# Shaping a minibinder around the tryptophan face of an SH3-like domain

A tryptophan on a β-strand is the landmark of this binding site, which belongs to an SH3-like domain-containing protein from Alphaproteobacteria. The binder is an 81-residue miniprotein. All structures here are computed, and every verdict on binding comes from a prediction rather than a measurement.

Target sequence: MLAVAVAVVVAVPAAAQDPGAADEGPVTGPSGLPLPRFVSLGSNKVNLRIGPGIRYPVAWVYQRKGLPLEILRESEDWRNVRDPAGATGWMHRNMLSSGTRTAVVIGEIRQPLLRRPAADAEPVAEVEPGVVVTLLQCPLDGLHCRVETDRFQGWLARGALWGIHDSEAIE

Starting binder: RPVILPPEPVAVPQMDVIVLVVRVRGRERVVTVPPASADADAVRREVRRLAERDPDIRRDLPDVIRQAVRKLDRLRRFHRF

The predicted pose of the binder on its target:
């Protein structure tokens, strides 16, 4: 028996946002924390639901802890999130980590993982798009973040990362 | 120099449809395709079907198809289907 019911659904009001209309400057959400804000998956199995509650169907299951997500809205214990592919939905706040900041390398080309926060610094590795890194430091006035992945630490260009806002710092 | 590679895609579908939201004349419309056969042709067929009942989609048909295909391609980078 086929049950198909993608209700139109999906947080339609949030999906009304134009991707190019960056009117989402930080405001304070019901939790007292800024919106929008980046967090990461806190578990290796996390449901993304079409609405804020266990009564809503699961659209996707995420299978890897540490993926960066952007919280767009909050409703009680539920968080409306966006992932690196632009998919949106609702997750329970207990499935998210605010203490571990991560980012995905974006774009079409490899990025040099640099020894120093300067474009002319020597690279220690090359990083493919899609790699997830832990954000260790993102100076506010800097163009690079210090990151860690596997056995390497180094600096990646901020503009190559999805997981941190232009006006945000991680000290 | 070592090259650090991305992991396998991290999200798997739990519903019989993938939902693609597009904008048509300032309003959102939903385009759905089954995960098992989700490709550009499935998207084109679904948009054409929606256009039969929606004059705004019919008028902007190529753009609506392009938006939906781009959203499908973006999903594939991080979602398995």
């Amino acid at each position: 028996m086929l049950a198909v019911a993608v209700a139109v659904v999906v947080a339609v009001p949030a999906a009304a946002q134009d991707p190019g209309a960056a009117d989402e400057g930080p405001v304070t959400g019901p939790s007292g924390l800024p919106l929008p804000r980046f967090v990461s998956l806190g578990s290796n199995k996390v449901n993304l639901r079409i609405g804020p509650g266990i009564r809503y169907p699961v659209a996707w299951v995420y299978q890897r802890k540490g993926l960066p997500l952007e919280i767009l809205r909050e409703s009680e214990d539920w968080r409306n999130v966006r992932d690196p592919a632009g998919a949106t939905g609702w997750m329970h706040r207990n499935m998210l980590s605010s203490g571990t900041r991560t980012a995905v390398v974006i774009g079409e080309i490899r990025q040099p993982l640099l020894r120093r926060p300067a474009a002319d610094a020597e690279p220690v590795a090359e990083v493919e798009p899609g790699v997830v890194v832990t954000l260790l430091q993102c100076p506010l006035d800097g163009l690079h973040c210090r990151v860690e992945t596997d056995r390497f630490q180094g600096w990646l260009a901020r503009g190559a990362l999805w997981g941190i806002h232009d006006s945000e710092a991680i000290e | 120099r070592p090259v650090i590679l991305p992991p396998e895609p991290v999200a798997v579908p739990q519903m019989d449809v993938i939902v693609l939201v597009v904008r048509v004349r300032g309003r959102e419309r939903v385009v759905t395709v089954p995960p098992a056969s989700a490709d550009a042709d499935a998207v084109r067929r679904e948009v054409r079907r929606l256009a039969e009942r929606d004059p705004d989609i019919r008028r902007d048909l190529p753009d609506v198809i392009r938006q939906a295909v781009r959203k499908l391609d973006r999903l594939r980078r991080f979602h398995r289907f």

The tryptophan is target Trp60. The binder's extended N-terminal segment runs past target residues 123–131 and then along residues 58–64, while its C-terminal helix lies near Trp60 and Asp83–Gly86. All substitutions are in the binder. Each mutant is made from and compared with the template, the best design so far.

## 1. P2I/A11I

Binder Pro2 touches target Phe152 and forms a backbone hydrogen bond with Glu126, while binder Ala11 rests against Trp60 and Tyr62. Benchmarked against the template, the mutant ranks about equally for predicted binding. Both isoleucines keep these contacts, and Ile2 adds target Ala125, but binder Arg1 loses Pro123 and Val124. Gains and losses may cancel, and the template stays.

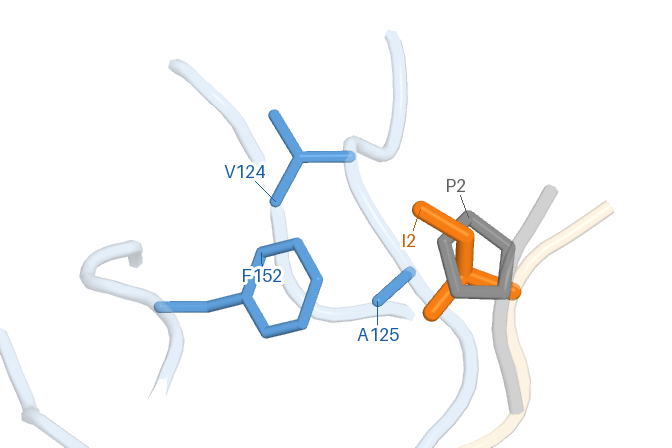
P2I near target Val124, Ala125 and Phe152, with the old side chain gray, the new one orange and target residues blue. The close-ups each come from a single predicted structure, whose polar contacts are dashed; the text goes by what most predictions agree on, which may be fewer bonds.

## 2. E28L/R74K

Binder Glu28 grazes target Val12 and Gln17, and binder Arg74 brushes Ala85 and Gly86. The mutant is predicted to bind about as tightly as the template. Leu28 meets target Ala16 and Lys74 meets Ala85, but these small contacts apparently add little. Neither substitution is kept.

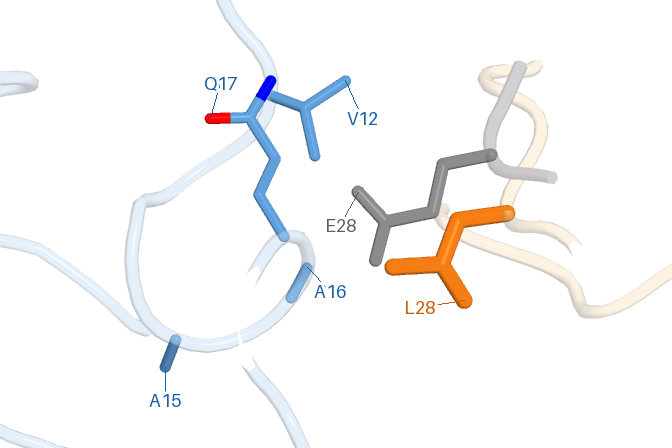
E28L with target Val12, Ala15, Ala16 and Gln17.

## 3. M15V

Binder Met15 lies against target Val58 and Ala59. In the prediction, the mutant performs far worse than the template. No reliable complex emerges, so its contacts are unknown. A short, branched valine may be unable to cover the surface that flexible methionine reaches.

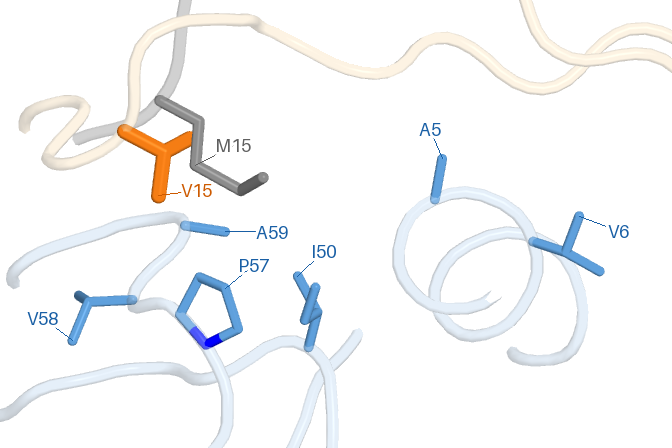
M15V with nearby target residues, including Ile50, Val58 and Ala59.

## 4. V10I

Binder Val10 touches target Arg64 and Leu67 and shares a backbone hydrogen bond with Gln63. Predicted affinity falls relative to the template. Ile10 keeps the bond and Leu67 but exchanges Arg64 for Tyr62, suggesting that the extra carbon alters a close fit.

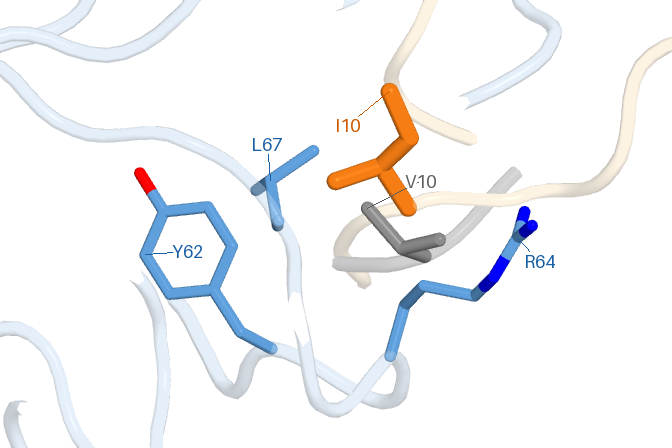
V10I with target Tyr62, Arg64 and Leu67.

## 5. A11V

Valine replaces binder Ala11, whose methyl group meets target Trp60 and Tyr62. The computed outcome is a steep decline in binding, with no dependable placement of the binder. Crowding is a tempting explanation, but the larger, similarly branched isoleucine is tolerated in P2I/A11I. The contacts leave this result unexplained.

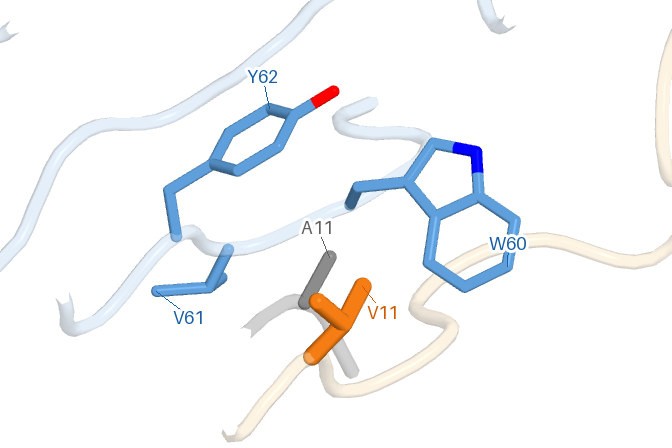
A11V with target Trp60, Val61 and Tyr62.

## 6. I4G/P13A

Binder Ile4 nestles among target Ala125, Val127, Val131, Thr149 and Phe152, with backbone hydrogen bonds to Glu126 and Glu128. Binder Pro13 touches Trp60. This mutant ranks far below the template for predicted binding, and its position is uncertain. Both substitutions remove nonpolar surface and loosen the backbone, so either could be responsible.

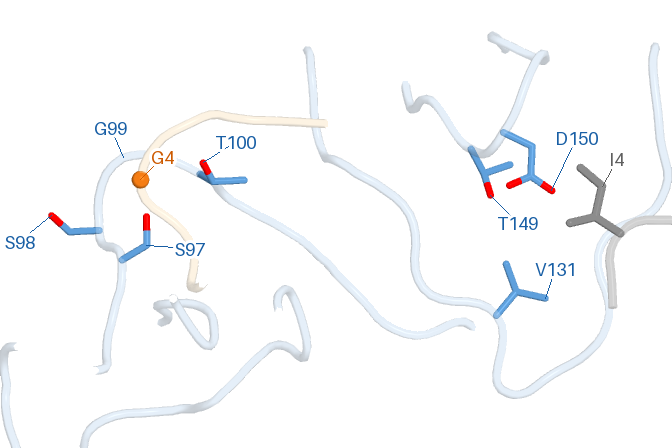
I4G laid onto the earlier design's pose, with target residues including Val131, Thr149 and Asp150.

## 7. P9R/P34V

Neither binder proline makes a lasting contact with the target. The mutant is predicted to bind less tightly than the template. Arg9 reaches target Gln63, while Val34 stays unengaged. Binder Val10 loses Arg64, and binder Arg77 loses its hydrogen bond to Gly107. Removing prolines may cost rigidity, but the two effects cannot be separated.

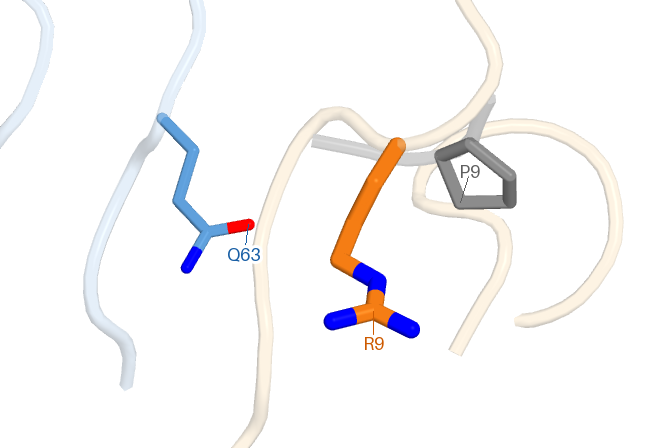
P9R with target Gln63.

## 8. I4H

This time binder Ile4 changes alone, in its largely nonpolar patch around target Val127, Val131 and Phe152. The modelled mutant performs worse than the template. The binder shifts, and His4 leaves the patch to form hydrogen bonds with target Arg110 and Glu128. These polar contacts probably fail to repay the lost hydrophobic burial.

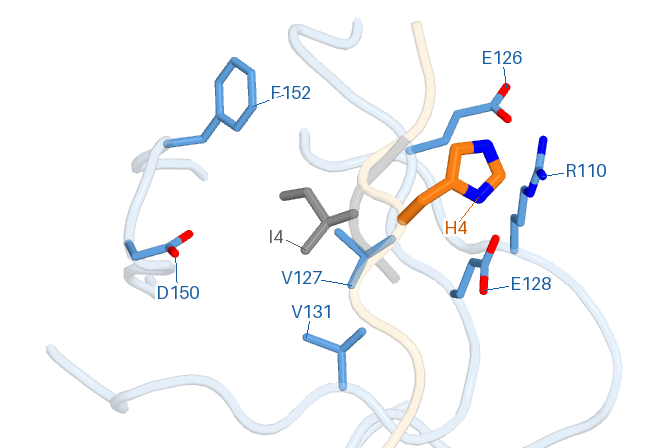
I4H with target residues including Arg110, Glu128, Val131 and Phe152.

## 9. R74K/F81M

Binder Arg74 only skims target Ala85 and Gly86, whereas binder Phe81 leans on Trp60. Predicted affinity drops sharply, and the model cannot settle on a bound arrangement. Since R74K is tolerated alongside E28L, suspicion falls on the loss of the aromatic ring at 81, although F81M is not tested alone.

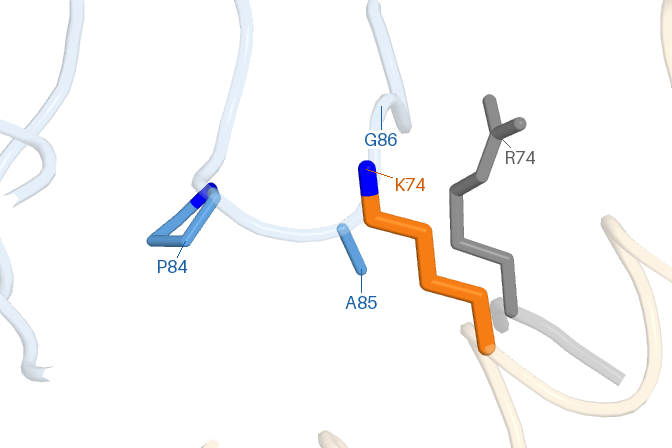
R74K with target Pro84, Ala85 and Gly86.

## 10. R77H

Binder Arg77 forms a salt bridge with target Glu108 and a hydrogen bond to the Gly107 backbone. With histidine in its place, the predicted result is a large decline in binding. His77 holds no persistent target contact. Shorter and mostly uncharged, it probably can neither reach nor complement the acidic loop.

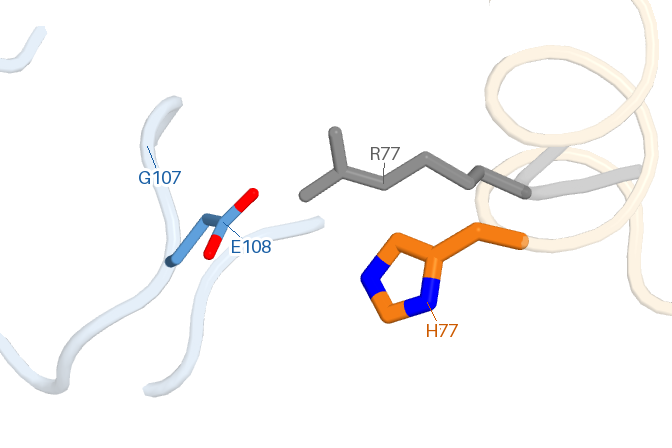
R77H with target Gly107 and Glu108.

## 11. D16L

Binder Asp16 sits in a loop beside Met15 and has no regular partner on the target. The mutant ranks far lower than the template for predicted binding and yields no trustworthy complex. Interface contacts do not explain this, though aspartate may help shape the binder's own loop.

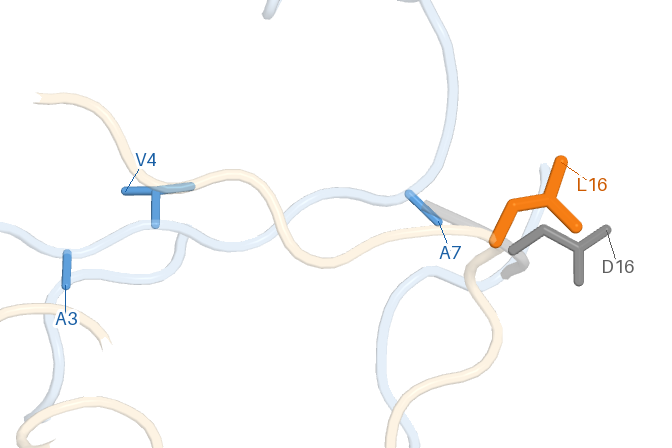
D16L with target Ala3, Val4 and Ala7.

## 12. Q67E

Binder Gln67 lies in the C-terminal helix, without sustained target contact. The mutant is predicted to bind more tightly and becomes the template. Glu67 also stays off the target, and binder Arg77 even loses its hydrogen bond to Gly107. The contacts offer no explanation, but the new charge might stabilize this arginine-rich helix.

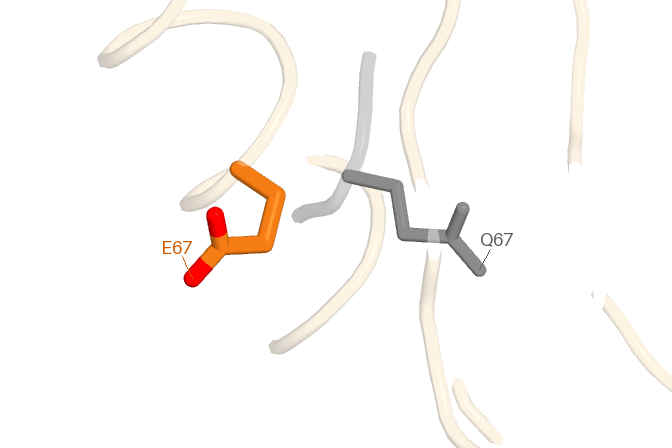
Q67E, with no target residue close enough to be drawn.

## 13. V3A/V10A

Binder Val3 touches target Arg110, and binder Val10 touches Arg64 and Leu67. The mutant is computed to perform far worse than the Q67E template. The binder slips, with Ala3 taking over Pro2's contacts to target Glu126 and Phe152. Ala10 retains Gln63 and Leu67 but loses Arg64. The valines may together hold the extended chain in register.

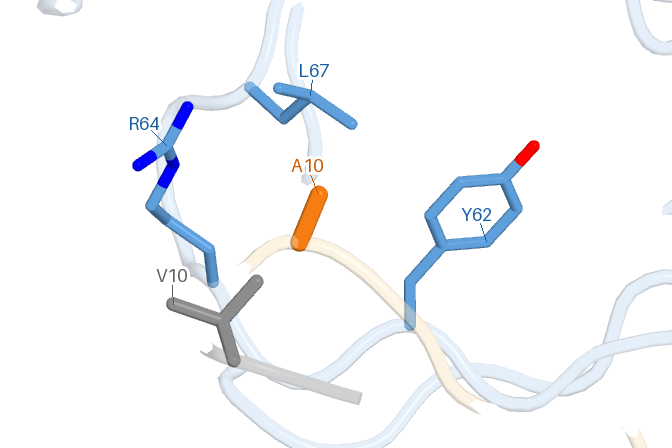
V10A with target Tyr62, Arg64 and Leu67.

## 14. H79R

In the template, binder His79 rests on target Trp60 and forms hydrogen bonds with Tyr62 and Asp83. Predicted affinity falls steeply, and no convincing pose is found. Although arginine could in principle pair with Asp83, this niche seems to suit a compact ring offering both packing and hydrogen bonds.

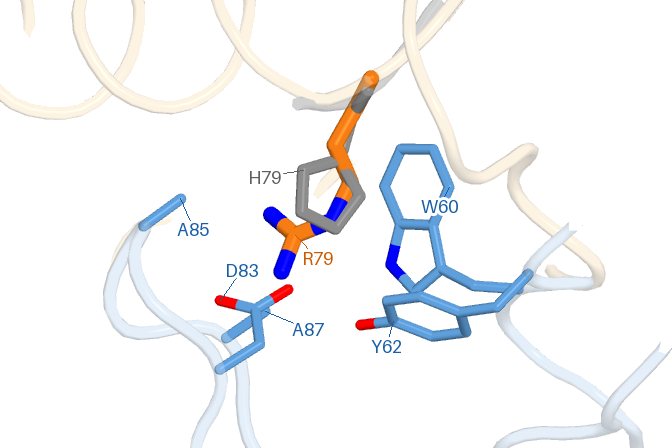
H79R laid onto the earlier design's pose, with target residues including Trp60, Tyr62 and Asp83.

## 15. K71F

Phenylalanine replaces binder Lys71, a helix residue with no consistent target contact. The predicted outcome is an improvement in binding, and K71F joins Q67E in the template. The pose shifts, and Phe71 meets target Val8, Val9 and Gly86. The ring probably helps by burying surface that lysine leaves unused.

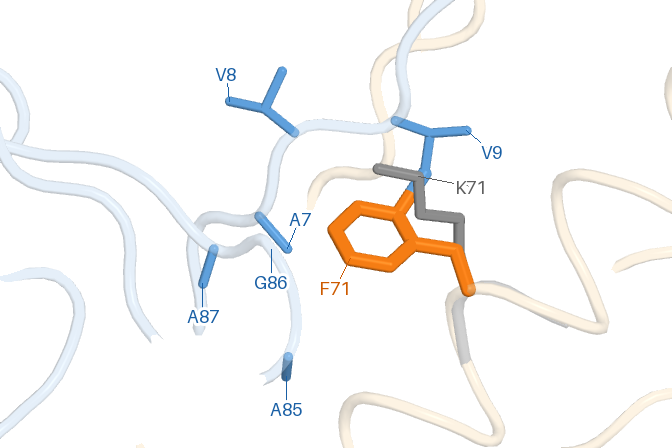
K71F, with the old binder laid onto the new pose, near target residues including Val8, Val9 and Gly86.

## 16. P9R/F78Y

Binder Pro9 has no stable target partner, while binder Phe78 touches target Leu67, Pro84, Ala85 and Val104. The mutant ranks above the template for predicted binding, and both substitutions are carried forward.

Tyr78 gives up Leu67, adds Ile106 and Gly130, and forms a hydrogen bond to the Gly107 backbone. Binder Arg74, Leu75 and His79 also gain contacts, whereas Arg9 merely grazes Gln63. Tyrosine is the likelier contributor, since its hydroxyl adds a polar link while the ring stays packed, but neither substitution is isolated.

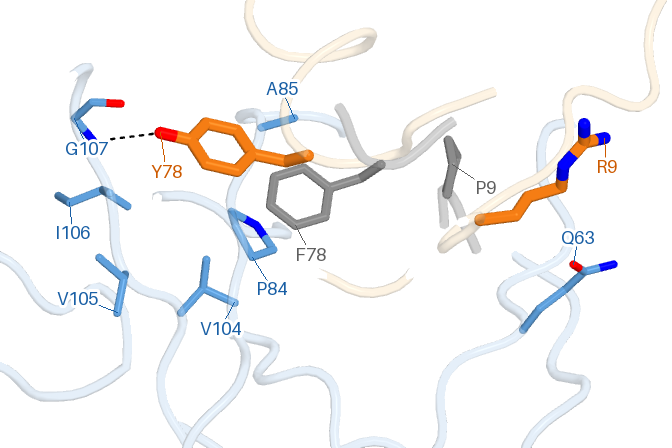
F78Y and P9R with target residues including Gln63, Pro84, Val104, Ile106 and Gly107.

## 17. V10T/I18G

Binder Val10 now touches target Leu67 and keeps its backbone bond to Gln63, while binder Ile18 lies against Trp60. The mutant is predicted to bind far less tightly, so the template stands. Thr10 preserves both contacts, but Gly18 loses Trp60. Glycine may both uncover the tryptophan and weaken the binder's strand, although a cost from polar threonine cannot be excluded.

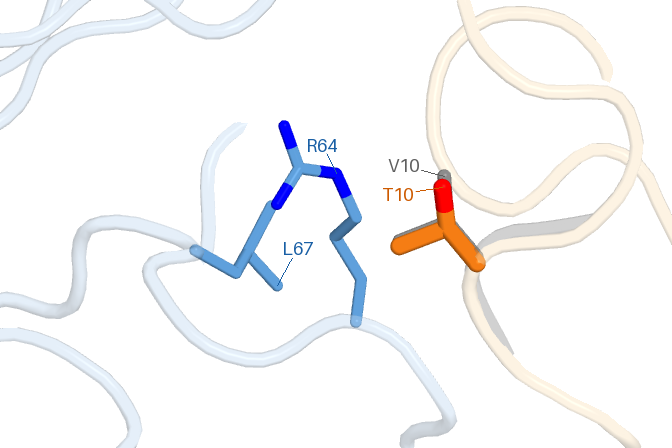
V10T with target Arg64 and Leu67.

## The final design and what the target favors

The best design carries P9R/Q67E/K71F/F78Y. It ranks far above the starting binder for predicted binding, and its interface is modelled with confidence.

Final binder: RPVILPPERVAVPQMDVIVLVVRVRGRERVVTVPPASADADAVRREVRRLAERDPDIRRDLPDVIREAVRFLDRLRRYHRF

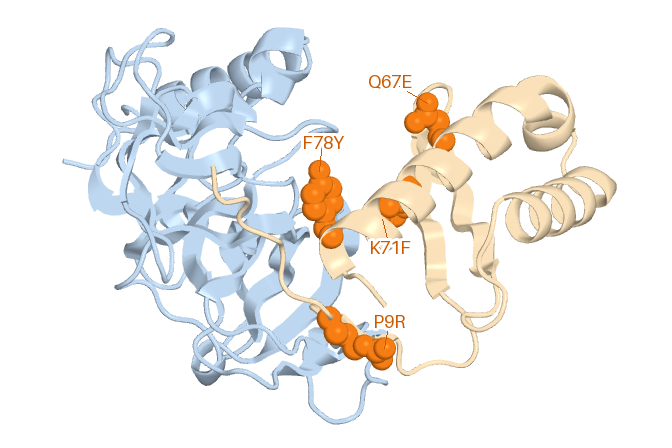
The whole final complex, with the target pale blue, the binder pale orange and side chains that differ from the start as orange spheres.

The predictions favor a binder that surrounds target Trp60, here with Ala11, Pro13, Gln14, Ile18, Leu75, His79 and Phe81. Its extended segment pairs backbone to backbone with target Ala59, Val61, Gln63, Glu126 and Glu128. Along that segment, the preferred side chains are nonpolar: isoleucine at 4 for the Val127–Phe152 patch, valine at 10 beside Leu67, and methionine at 15 over Val58 and Ala59.

On the binder's helix, the models favor a long basic side chain at 77 near target Gly107 and Glu108, and histidine at 79 between Trp60 and Asp83. They also favor phenylalanine at 71, which ends up against target Gly86 and Ala87, and probably tyrosine at 78, whose hydroxyl can reach the target backbone.

The predictions argue against a polar residue at 4, valine at 11 or 15, histidine at 77 and arginine at 79. Thinning the cover on Trp60 also looks costly, though that evidence comes from double mutants. Positions off the interface deserve care too, since predicted binding favors aspartate over leucine at 16 and glutamate over glutamine at 67.